A small binder on the strand and helices of an alpha/beta hydrolase

The surface covered by the binder was a beta strand and the helices on either side of it, in an alpha/beta hydrolase from Bacillota, or possibly one domain of that enzyme.

The target sequence was: MKTTKFYLAKIPVIIWSVESDKVFIYVHGKMSNKESAKLFASIAQSRGYQTISFDLPEHGERKDENYRCNVFNGVFDLRQISAYALANWKTVSLYACSLGAYFSLQAYKDCINCRYGISYQKYV

The starting minibinder, 67 residues long, was: MITIEEAREKIKKNKNSIVLIPLDKSSPLFPEFSPKKPSYLYVYDIETNTVSEYKGEEEIKEYFKSQ

Predicted complex (target, then binder):
């Protein structure tokens, strides 16, 4: 399966699968990392989706950072990933586990019509 | 139906929770995508700002069948 790895600012990112107009944001849970999206991404690919996954603070490549995995930092990072996804795909959906689920509900609570690019908080 | 704040409180204590935010009408990719089968599914509807909670395998399976 095709993968593209890069950093969005300091956030380690994997984009999974061949190019498509549709993407899932995958948000991992506690004690996990961006690579845990592999099984999800392979099935999403069979249905025409790309997947974008990233490391939450203190996880994956970020264990040595002085950037704590709290709700403020987790939501901030997720909003950065969301802004990137909305800028690069027509259709954006989200799948989130446990800790990632907690952050995701906070990150999207004021987001109206995200799918059409209508700004909620200008990604702040 | 519950609020976002109620759902966030439930997720703190309800282990093995998944959140799905369907920004299009595509079929759910669950449960084959999860490394573990979830015990709780929360589906957030951004337009109504409400969360639907599905507890256990039967409710979660029924949700996906209805999509």

The binder's first strand paired with the target's strand around L94 and A96. Its first helix lay against the target helix bearing Y102 and L105, and a loop reached across to the helix bearing F40 and R47. Nothing was measured: all structures and effects on binding came from computation. Each variant was built on the best design so far, the current lead, and compared with it.

We began with four substitutions in the binder: I to N at position 11, I to L at position 18, V to L at position 19 and N to Y at position 49. Should the binder carry these, the prediction ran, its affinity would fall sharply. Binder I11 had rested on target A101, I18 on Y95 and C97, and V19 on A101 and L105, while N49 had no steady partner. The variant could not be placed reliably, and no single substitution could be blamed. The starting design stayed.

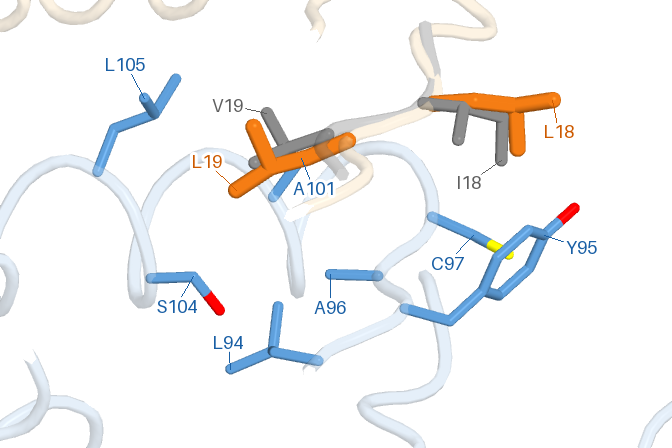
V to L at 19 and I to L at 18 near target Y95, C97, A101 and L105, with old side chains gray, new ones orange and target residues blue. The close-ups each come from a single predicted structure, whose polar contacts are dashed; the discussion ignores those that don't recur across predictions.

What I to T at position 21 did, basically, was reduce predicted binding. This strand residue kept its backbone hydrogen bond to target L94, but its side chain stopped packing against L94 and Y108. Threonine is smaller and more polar, and probably left a hydrophobic spot underfilled. Isoleucine stayed.

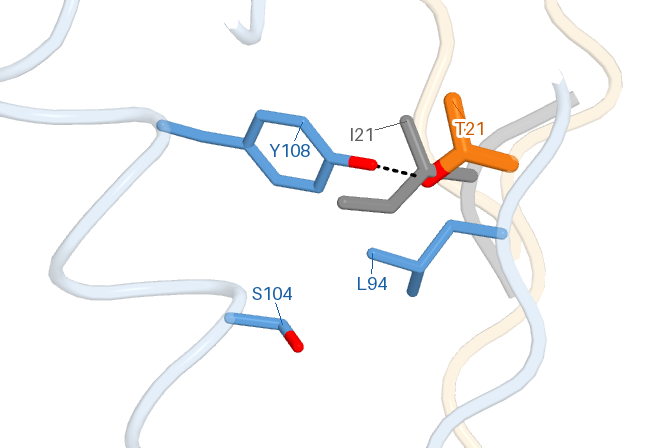
I to T at 21, with target L94, S104 and Y108.

With P to I at position 28, the binder might well bind much as before, according to the calculation. Both side chains only grazed target R47 from the loop, so the extra hydrophobic bulk apparently found little to cover. Nearby, binder L23 replaced D24 against target T91. The substitution was not kept.

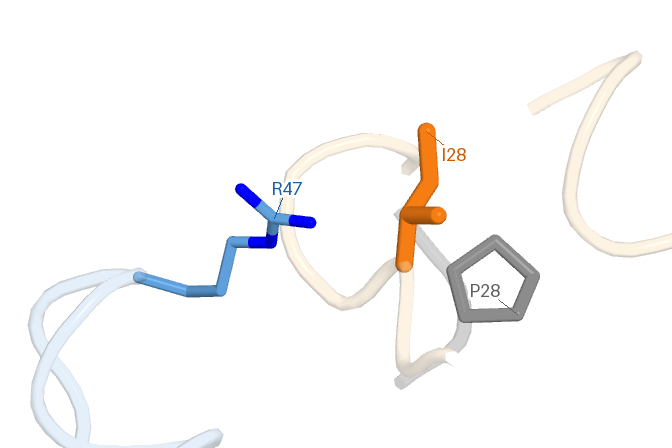
P to I at 28, with target R47.

The computed verdict on S to Q at position 17 was that it seemed to hurt binding. Serine had paired its backbone with target S98 at one end of the strand, and with glutamine no dependable pose emerged. A longer side chain might have crowded that junction, but the contacts did not establish a cause. Serine stayed.

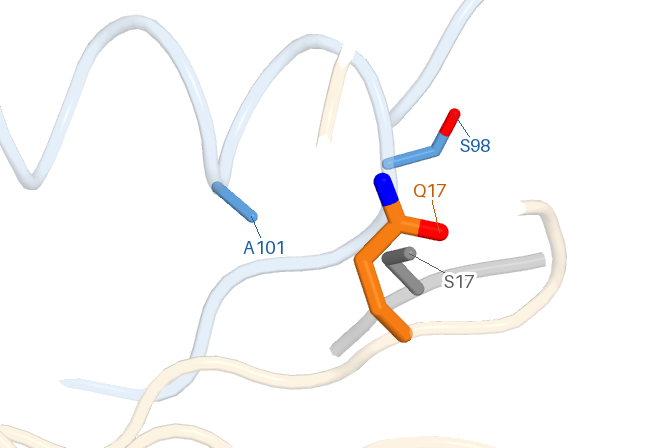
S to Q at 17, with target S98 and A101.

The variant with R to H at position 8, N to P at position 16, L to D at position 29 and F to E at position 33 was a worse predicted binder than the current lead. Binder H8 kept the helix packing but lost the hydrogen bond to target Y102, and position 16 still only brushed S98. In the loop, D29 formed a salt bridge with target R47, but gave up leucine's packing on F24, F40 and A44. Binder E33 lost phenylalanine's hold on target F40, I43 and A44. Putting two charges beside a greasy patch was a plausible cost, though untested alone. All four were dropped.

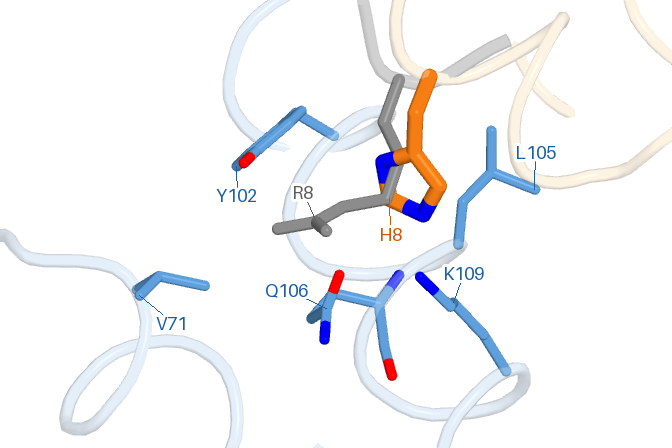
R to H at 8, with target Y102, L105, Q106 and K109.

Should the binder carry R to L at position 8, its affinity was expected to rise. From the first helix, arginine had packed against target Y102, L105 and Q106 and hydrogen bonded to Y102 and Q106. Leucine kept that packing without the hydrogen bonds. The site seemed to value nonpolar contact, which leucine supplied without the cost of partly burying a charge. This became the current lead.

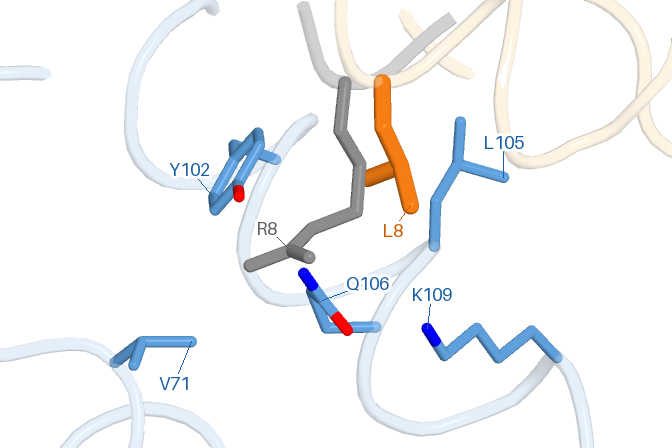
R to L at 8, with target Y102, L105, Q106 and K109.

Next came S to T at position 17, D to E at position 24, S to F at position 27 and F to Y at position 33. What they did together was reduce modelled binding. Binder T17 kept its backbone pairing, but positions 24 and 27 both lost hydrogen bonds to target Y49. The pose shifted, with binder F27 covering target F24, F40, I43, A44 and R47, and position 33 moving from I43 to L39, F40 and Y95. Extra aromatic contact thus did not guarantee improvement, and the set was discarded.

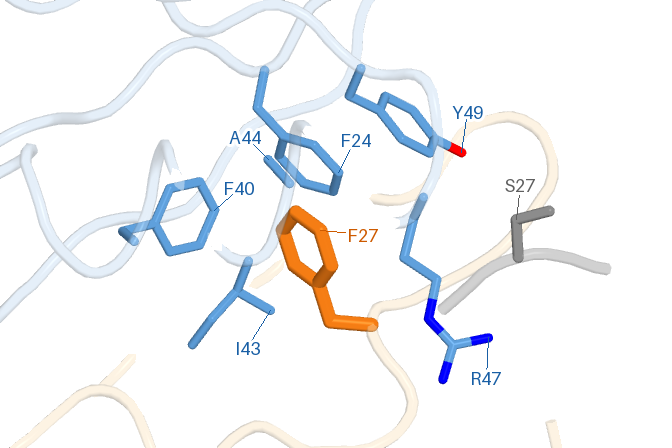
S to F at 27, with the old binder laid onto the new pose near target F24, F40, I43 and R47.

With V to L at position 19, the binder was predicted to bind more avidly. In the current lead, valine had packed only on target A101. Leucine preserved the backbone bond to A96 and also reached S104 and L105, while binder V51 gained contact with L105. The longer side chain probably filled the space between strand and helix better. It was carried forward, having earlier been hidden among the first variant's other substitutions.

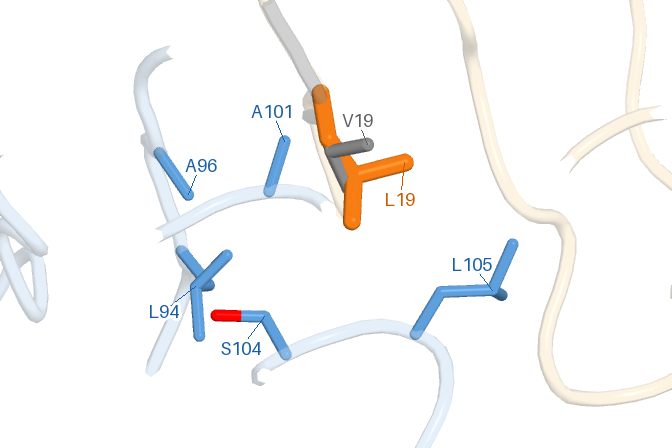
V to L at 19, with target A96, A101, S104 and L105.

The reading on S to D at position 26 was that it seemed not to matter for predicted binding. This loop serine had no steady partner, and aspartate merely skimmed target Y49. Binder L29 lost contact with target F24, at no evident cost. The current lead stood.

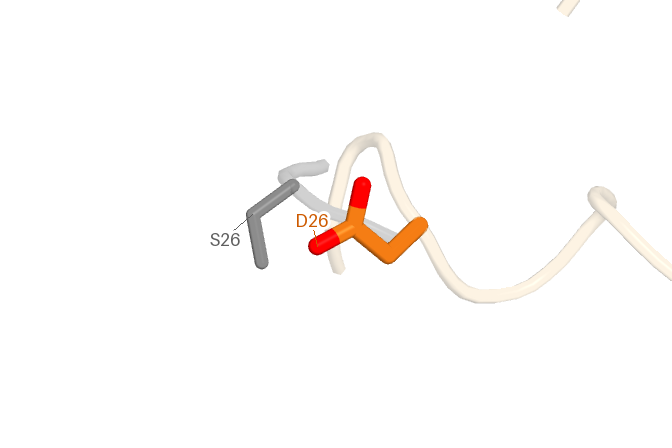
S to D at 26, with the old binder laid onto the new pose and no target residue near enough to draw.

The variant with D to R at position 24, L to I at position 29, S to F at position 34 and E to K at position 47 was a better computed binder than the current lead. The pose shifted. Binder D24 had hydrogen bonded to target Y49, whereas R24 reached the backbone of L86, W89 and K90 and packed on L86. Arginine suits such a site because it can donate several hydrogen bonds to backbone carbonyls. Binder residues 23 and 24 also paired with target V92, extending the sheet, and F34 packed on Y95, which serine had scarcely reached. Meanwhile binder I29 retained only target F24 among leucine's partners, and K47 made no steady contact. The credit could not be divided, and all four went forward.

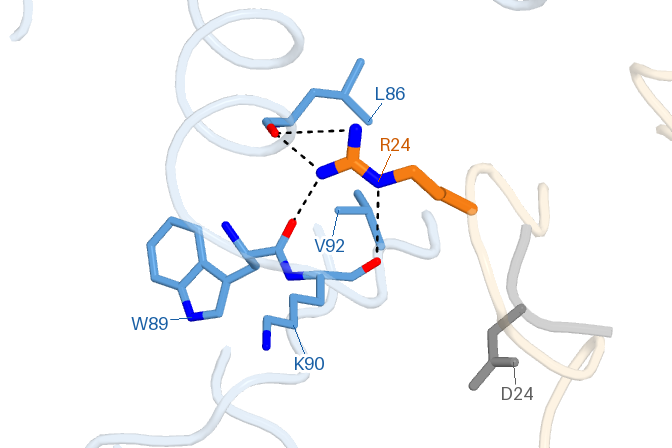
D to R at 24, with the old binder laid onto the new pose near target L86, W89, K90 and V92.

Should the binder carry K to Y at position 25, S to T at position 27, F to K at position 34 and Y to W at position 44, its predicted affinity would drop steeply. Binder Y25 kept a backbone bond to target T91 but lost the packing there, and T27 made only glancing contact. On the second strand, W44 added target K109 and R115 to tyrosine's partners. But binder K34 let go of target Y95, and F33 lost F24, A44 and R47. The loss of aromatic packing in the loop might have outweighed any gain, and none of the four was kept.

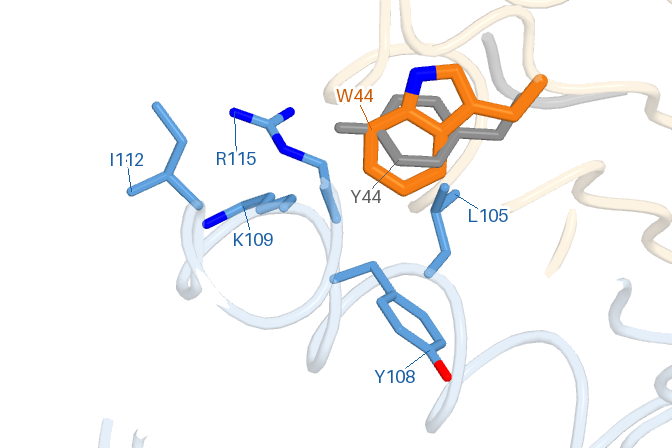
Y to W at 44, with target L105, Y108, K109 and R115.

What I to G at position 11 did was greatly reduce expected binding. Isoleucine had packed on target A101 and Y102, and without it the binder found no reliable position. Glycine removes the side chain and tends to destabilize helices, so both effects could have contributed. The first variant had also given up this isoleucine, with a similar result. It stayed.

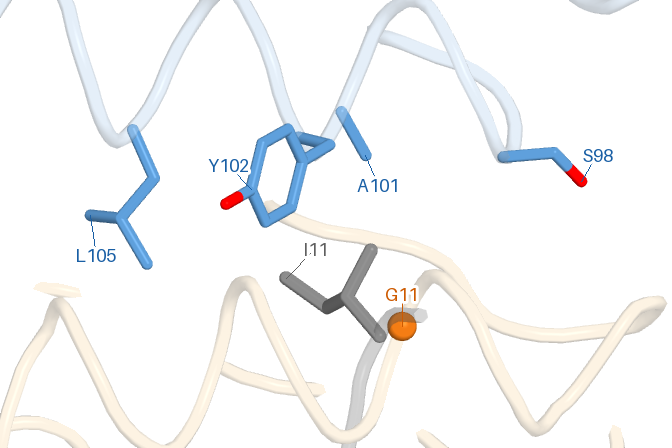
I to G at 11, with the variant laid onto the earlier pose near target A101, Y102 and L105.

With I to V at position 18, the model suggested, the binder might well bind just as before. Valine still packed on target Y95 but no longer reached C97. Both side chains are beta-branched and suit a strand, and the lost contact seemed dispensable. The current lead was unchanged.

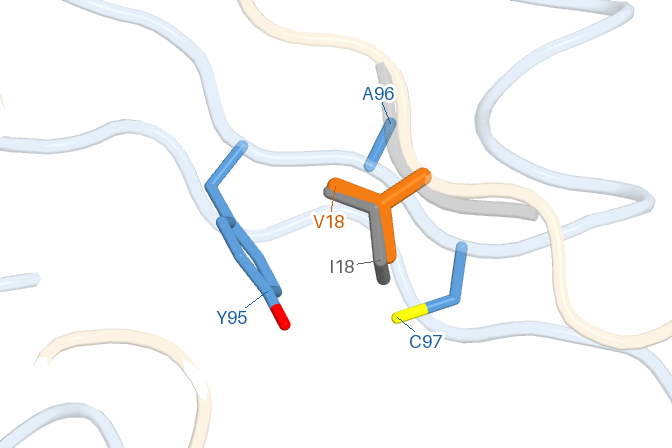
I to V at 18, with target Y95, A96 and C97.

For K to R at position 25, the computed comment was that it seemed to make little difference to binding. Both long, positive side chains packed on target T91, and the backbone hydrogen bond to it survived. Lysine was retained.

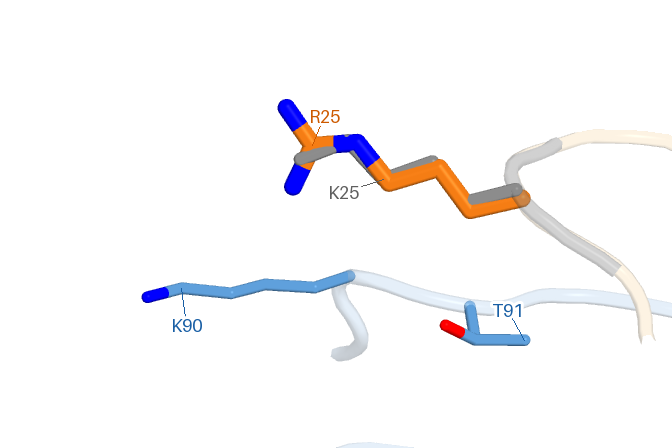
K to R at 25, with target K90 and T91.

The variant with K to R at position 12, L to Q at position 23, K to V at position 25 and F to Y at position 34 was a poorer modelled binder than the current lead. Positions 12 and 34 kept their partners, target Y102 and Y95. Binder Q23 found target Y49, T91 and S93, but gave up leucine's pairing with V92 and packing on V92 and Y108. Binder V25 lost target T91, and R24 lost L86. This end of the strand seemed to have loosened, though no substitution was isolated. The set was dropped.

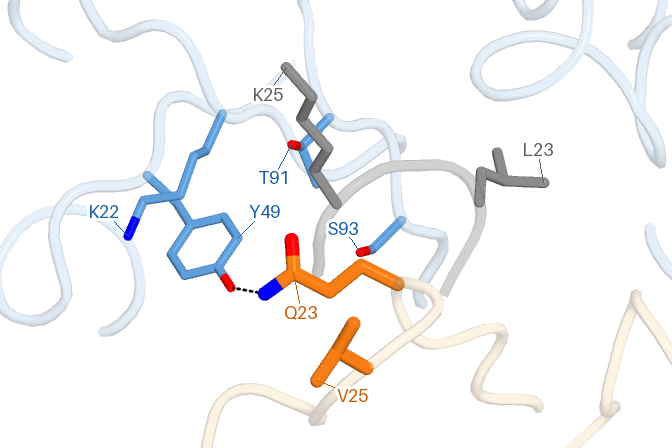
L to Q at 23 and K to V at 25, with the old binder laid onto the new pose near target Y49, T91 and S93.

Should the binder carry L to M at position 23, its affinity was forecast to fall. Methionine kept the same contacts with target V92 and Y108, but binder S26 lost a hydrogen bond to the V92 backbone and binder I46 left Y108. Branched leucine perhaps supported its neighbours better than flexible methionine did. Leucine stayed.

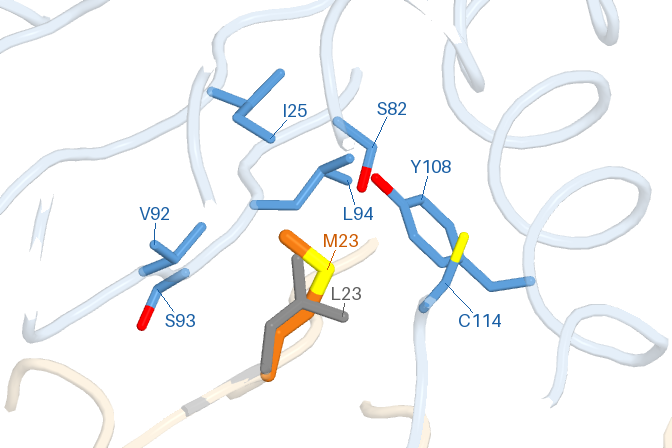
L to M at 23, with target V92, L94 and Y108.

What K to S at position 47 did was leave predicted binding about where it was. Neither loop residue held on to the target. Binder Y44 gained target K109 and I29 lost F24, with no clear net effect. Serine was not adopted, and the result suggested that lysine here had contributed little to the earlier gain.

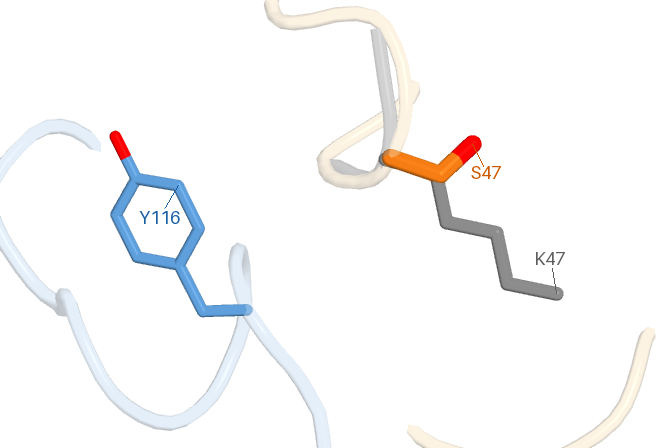
K to S at 47, with target Y116.

The best design overall carried L8, L19, R24, I29, F34 and K47. It was predicted to bind far better than the start, with a confidently modelled interface.

Its sequence was: MITIEEALEKIKKNKNSILLIPLRKSSPIFPEFFPKKPSYLYVYDIKTNTVSEYKGEEEIKEYFKSQ

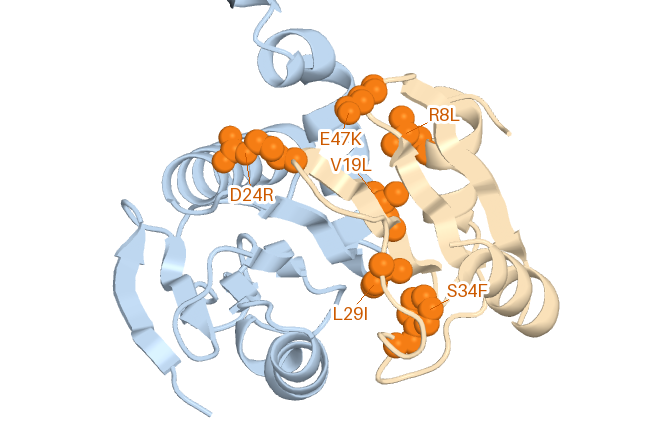
The final complex, with the target pale blue, the binder pale orange and side chains that differ from the start as orange spheres.

What the predictions favored for this target was a paired strand flanked by hydrophobic packing. Binder positions 17, 19, 21, 23 and 24 carried the backbone pairing from target S98 to V92, with small serine preferred to glutamine at 17. Against the target helix running from A101 to K109, the binder did best with branched aliphatic side chains: leucine at 8, 19 and 23, and isoleucine at 11 and 21. Arginine at 24, facing the target backbone, and phenylalanines at 33 and 34, covering the F40 patch and Y95, belonged to the favored arrangement, though none was tested alone. Positions 18, 25, 26, 28 and 47 tolerated the single substitutions tried. The predictions argued against stripping the side chain from 11, a small polar residue at 21 and methionine at 23, and, less certainly, against charges in place of the loop's hydrophobic residues.